Student: The target is an acyl-CoA thioesterase from Bacteroidia, possibly just one domain of it: MKDYFFELKMKVRDYECDAQGIVNNANYQHYMEHTRHEFILYRGIRFSELHEQGIDPVVARIALEYKSPLKGGDEFISKLNVRKEGIRYVFEQDIYRAEDERLCVKAVVECVCVIKGRLGTHEMFDKILE

The starting design is a 93-residue minibinder: GNPPYVTAYKFNDNGEVIDSAVMPREELMKVVDAALKSDEPVDAEYEGYVYSAERMGDEVIIVVFDEKENKVVGYAAYSDKEKRFKPARFKRL

How does it sit?

Tutor: The binder's sheet covers the target's Ile87 and the stretch from Val114 to Leu119, with binder Asp43 and Glu45 forming salt bridges to target Arg118. In the binder's tail, Lys91 pairs backbones with target Val59, and Arg92 forms a salt bridge with target Glu33. The terminal Leu93 nestles among the target's Ile40, Phe47, Pro57, Cys111 and Phe125. All structures and binding changes here are computed, not measured.

Student: What does the binder mutation V72T do?

Tutor: Predicted affinity is essentially unchanged. Val72 only grazes target Val114 and Gly117, and threonine still grazes Val114. This peripheral spot seems to tolerate a hydroxyl, but the starting design stays.

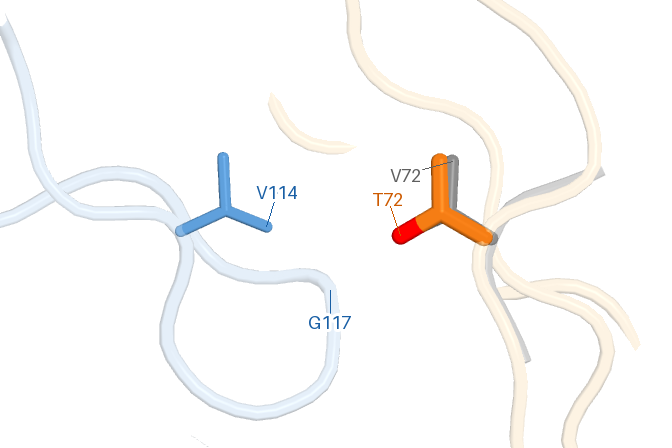
V72T beside target Val114 and Gly117, with the old side chain gray, the new one orange and target residues blue. Dashes in these pictures mark polar contacts in a single prediction; a bond that most other predictions lack is treated as absent in the text.

Student: What about A53L, V63H and K91V together?

Tutor: That variant is predicted to bind far more weakly, and has no reliable placement. Originally, Ala53 brushes target Leu119, Val63 rests against target Val114 and Leu119, and Lys91 pairs backbones with target Val59. A larger, polar histidine may fit that greasy patch poorly, but the mutations cannot be separated.

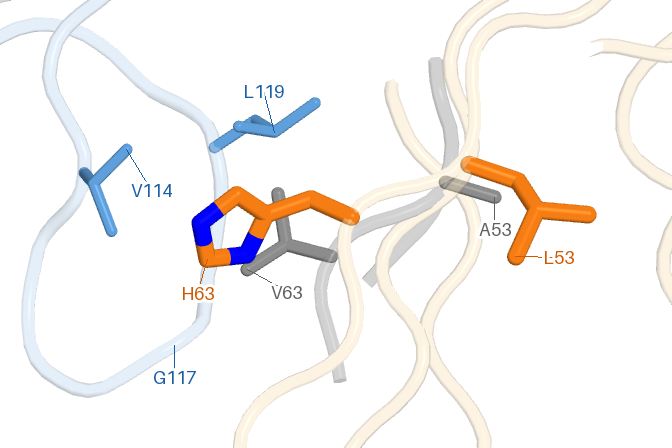
V63H and A53L near target Val114, Gly117 and Leu119.

Student: And F65E, V72L and L93W?

Tutor: Predicted affinity is much lower, again without a dependable pose. Glutamate removes the ring lying against target Lys116 and Gly117, leucine enlarges a peripheral residue, and tryptophan may overfill Leu93's pocket. Any could contribute.

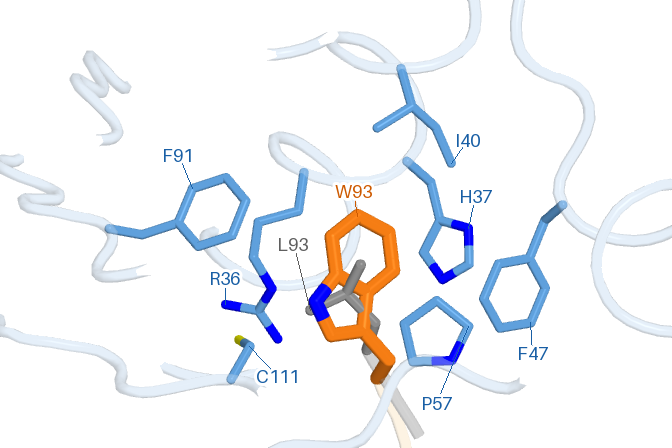
L93W among target Arg36, His37, Ile40, Phe47 and Phe91.

Student: How do P41L, F65Y and L93M fare?

Tutor: They lower predicted affinity. Tyr65 keeps the phenylalanine's contacts, but Leu41 loses target Ile87. Met93 trades target Ile40 and Phe125 for Val58, Phe91 and a backbone hydrogen bond to His37. Binder Glu45 and Val50 also release target Arg118, so the losses are spread out.

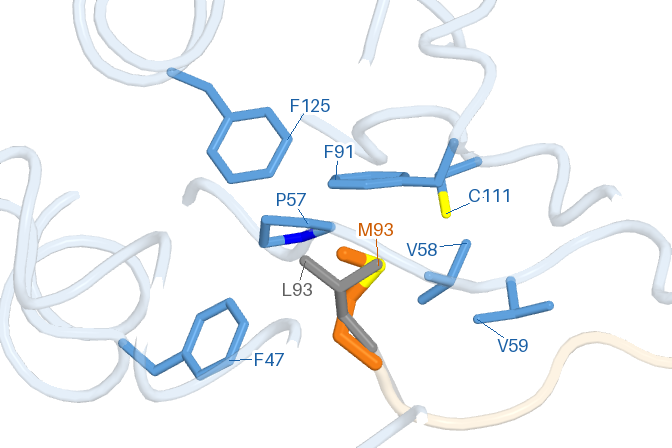
L93M near target Phe47, Pro57, Val58 and Phe91.

Student: What does P41K do alone?

Tutor: It is predicted to bind more weakly. The binder's loop residue Pro41 touches target Ile87 and Leu119, whereas lysine keeps only Leu119. Proline's compact, nonpolar ring probably fits better and may steady the loop.

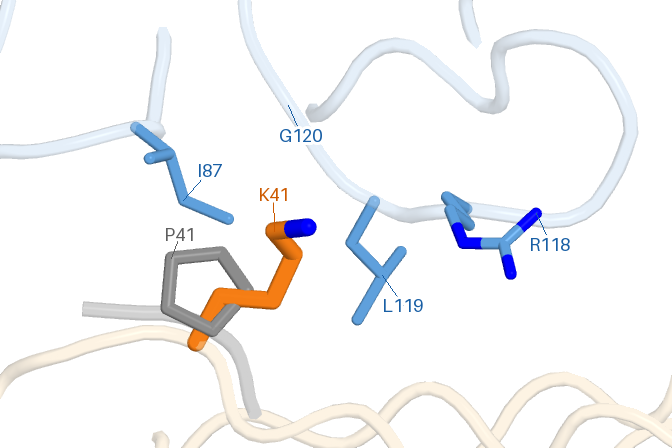
P41K near target Ile87, Arg118 and Leu119.

Student: What happens with E45T, A53V and F65D?

Tutor: Predicted affinity falls sharply, and the binder cannot be placed with confidence. Threonine cannot make Glu45's salt bridge to target Arg118, valine adds bulk near target Leu119, and aspartate lacks Phe65's broad face. The cause stays unresolved.

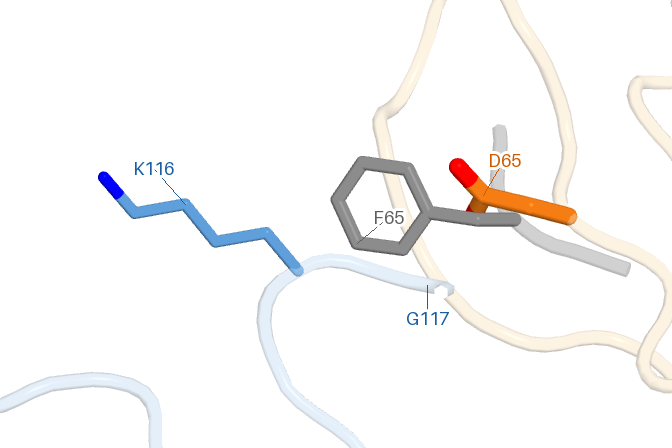
F65D beside target Lys116 and Gly117.

Student: And D66S, F90I and L93F?

Tutor: This variant is predicted to bind far more tightly, and becomes the best design so far. Binder position 66 has no lasting target contact before or after, and Ile90 covers target Val58 and Ala60 as phenylalanine did. Phe93 keeps leucine's partners and also presses against target Arg36, His37 and Phe91, though binder Ile61 leaves target Leu119. A better-filled pocket is a plausible explanation, but the mutations arrive together.

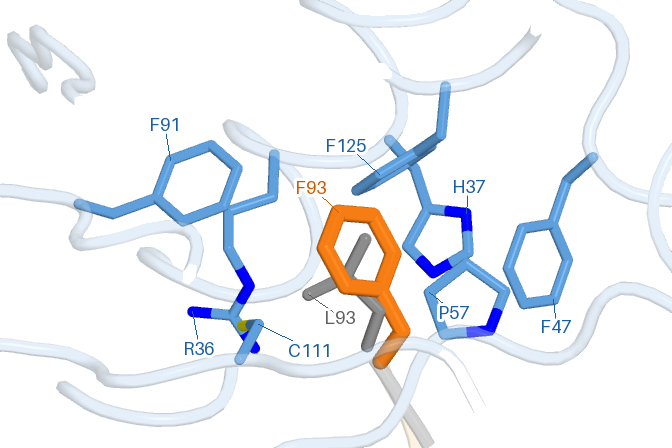
L93F among target Arg36, His37, Phe47, Phe91 and Phe125.

Student: Starting from there, what about F65R, I90D and F93Q?

Tutor: Binding is predicted to be much weaker, with no trustworthy pose. Each mutation replaces a nonpolar contact with a charged or polar group: against target Lys116, over Val58 and inside the pocket. Burying such groups is usually costly.

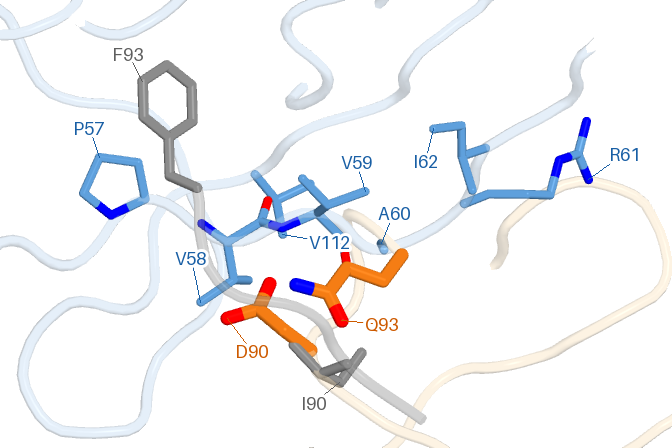
F93Q and I90D, overlaid on the earlier design's pose, near target Pro57, Val58 and Ala60.

Student: What does F65A do?

Tutor: Predicted affinity is lower. Alanine still touches target Gly117 but no longer reaches Lys116, even as binder Met56 picks up target Val112. The ring likely supplies useful surface against that target loop.

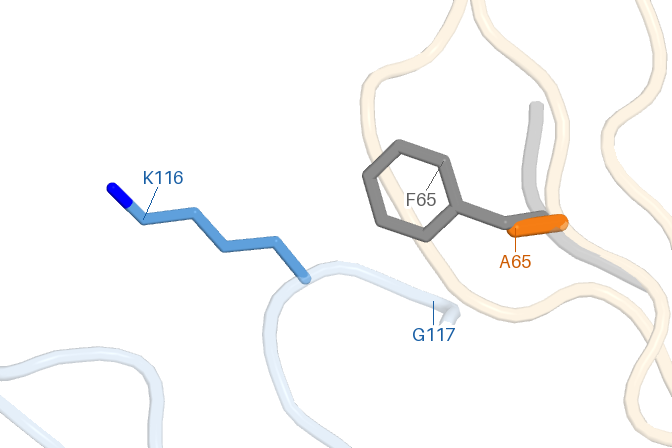
F65A beside target Lys116 and Gly117.

Student: And E54Q?

Tutor: Predicted affinity is higher, making this the best design so far. Both side chains lie against target Ile87 from the binder's sheet, so the contacts do not explain the gain. A neutral amide may be easier than a charge to shelter beside isoleucine.

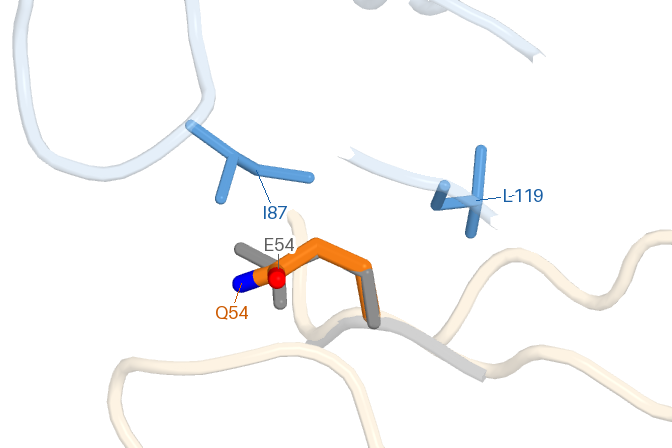
E54Q near target Ile87 and Leu119.

Student: How does V72R fare on that background?

Tutor: It is predicted to bind more weakly. Valine's light touch on target Val114 and Gly117 disappears, and arginine finds no stable partner. Since threonine is tolerated, length or charge may be the problem.

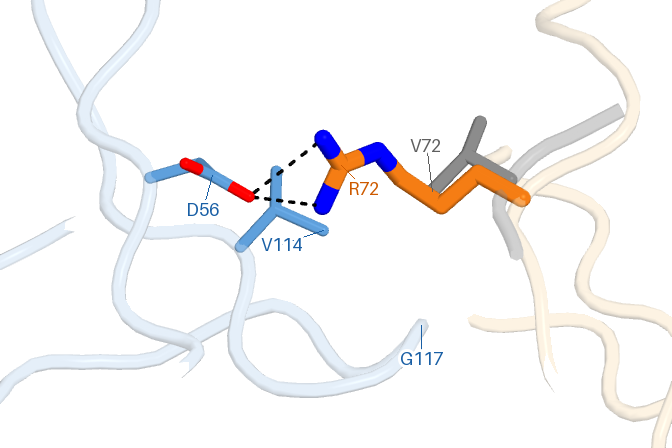
V72R near target Asp56, Val114 and Gly117.

Student: What about P41E?

Tutor: Predicted affinity drops. Like lysine and leucine, glutamate loses target Ile87. Binder Glu45 and Val50 also let go of target Arg118, and binder Ser52 stops packing against target Leu119. With either charge unfavorable, proline's shape seems to matter.

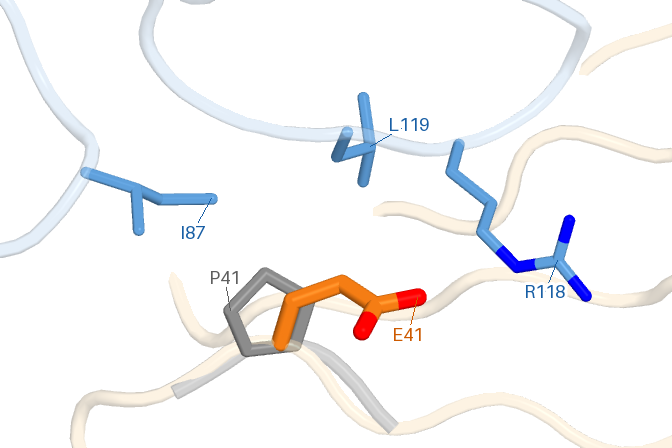
P41E near target Ile87, Arg118 and Leu119.

Student: And A53T, V72L and F93K?

Tutor: The variant is predicted to bind far more weakly. Thr53 still just brushes target Leu119, and Leu72 settles against target Val114. Lys93 keeps target Phe47 and Pro57 but gives up Ile40, Phe91, Cys111 and Phe125, along with Arg36. A charge in this largely nonpolar pocket is the likeliest cause, though it is not isolated.

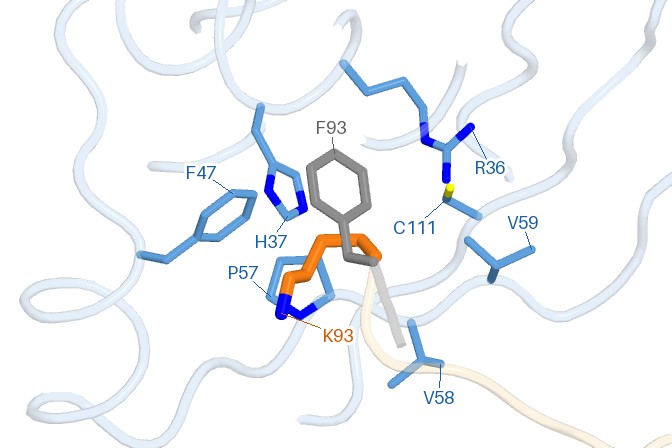
F93K near target His37, Phe47 and Pro57.

Student: What comes of G57N, F65M and F93L?

Tutor: Much lower predicted affinity. Asn57, in a binder loop, only skims target Arg88 and Glu110. Met65 loses target Lys116, as alanine does, and Leu93 keeps most of the pocket but no longer packs against target His37. These modest changes do not fully explain so large a drop.

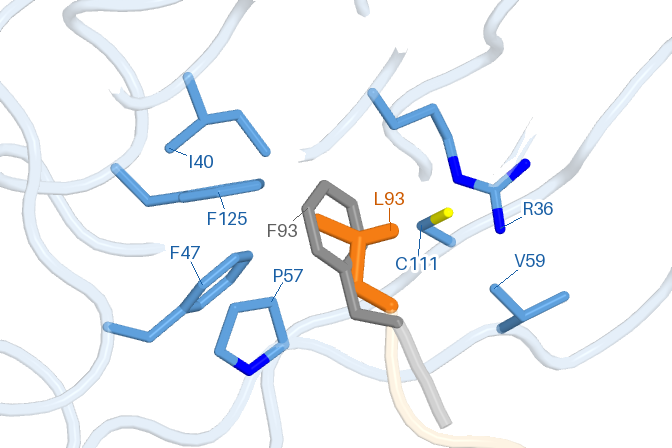
F93L among target Arg36, Ile40, Phe47 and Phe125.

Student: What does M56L do?

Tutor: Predicted affinity is about the same, so methionine stays. At the edge of the binder's sheet, Met56 touches target Ala60, Arg88 and Val112, while leucine keeps only Arg88. The lost contacts apparently matter little.

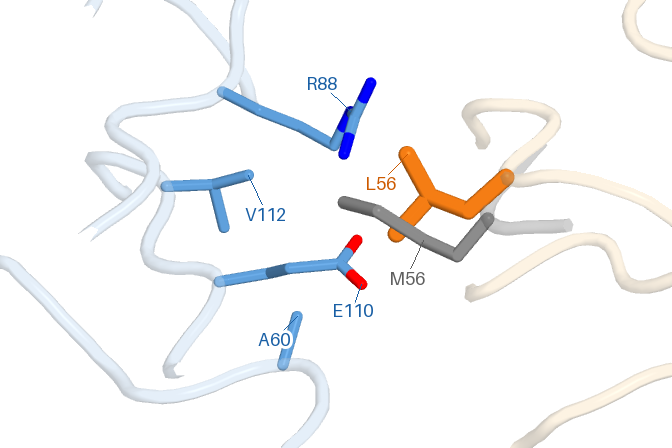
M56L near target Ala60, Arg88 and Val112.

Student: And M56G, R89T and F93M?

Tutor: Together they are predicted to bind far more weakly. Gly56 has no side chain to lay against target Arg88, Thr89 stays peripheral, and Met93 stops packing against target His37 and Ile40. Binder Pro41 loses target Ile87, and binder Glu45 and Val50 lose target Arg118. New salt bridges from binder Glu59 to target Arg61 and Arg88 evidently do not compensate, and they bring it close to the like-charged target Glu110.

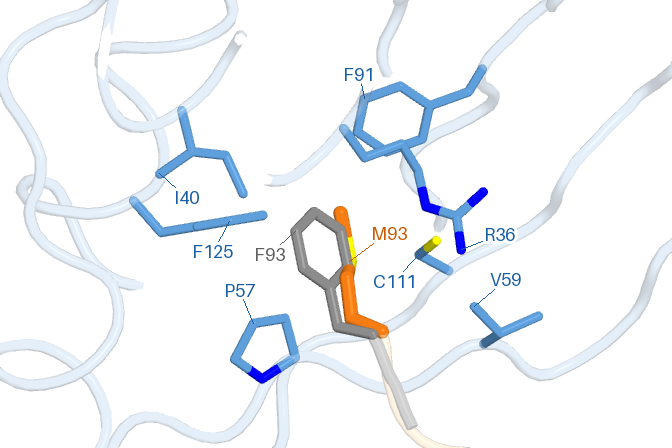
F93M near target Arg36, Ile40, Phe91 and Phe125.

Student: Which design is best overall?

Tutor: The one carrying E54Q, D66S, F90I and L93F, with a confidently modelled interface and far higher predicted affinity than the start: GNPPYVTAYKFNDNGEVIDSAVMPREELMKVVDAALKSDEPVDAEYEGYVYSAQRMGDEVIIVVFSEKENKVVGYAAYSDKEKRFKPARIKRF

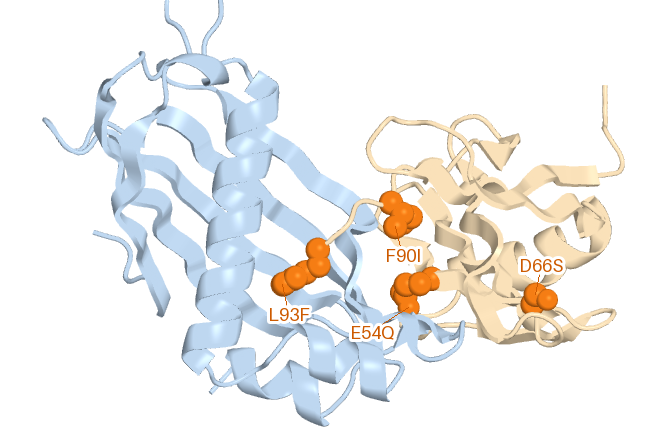
The final complex, with the target pale blue, the binder pale orange and the mutated side chains as orange spheres.

Student: So what does this target want from a binder?

Tutor: The predictions favor a terminal Phe93 in the pocket lined by target His37, Ile40, Phe47, Phe91 and Phe125, and a nonpolar Ile90 over target Val58 and Ala60, although neither is tested alone. The tail also pairs backbones with target Val59 and offers Arg92 to target Glu33.

Elsewhere on the binder, they favor compact Pro41 and neutral Gln54 against target Ile87, and an aromatic ring at 65 against target Lys116 and Gly117. The best design also keeps small, nonpolar Val63 by target Val114 and Leu119, and acidic Asp43 and Glu45 facing target Arg118. Binder position 56 accepts leucine, and 72 accepts threonine.

They argue against charges at binder positions 41 and 72 and against shrinking Phe65. Less certainly, since these mutations come in groups, they disfavor polar or charged side chains at 63, 65, 90 and 93.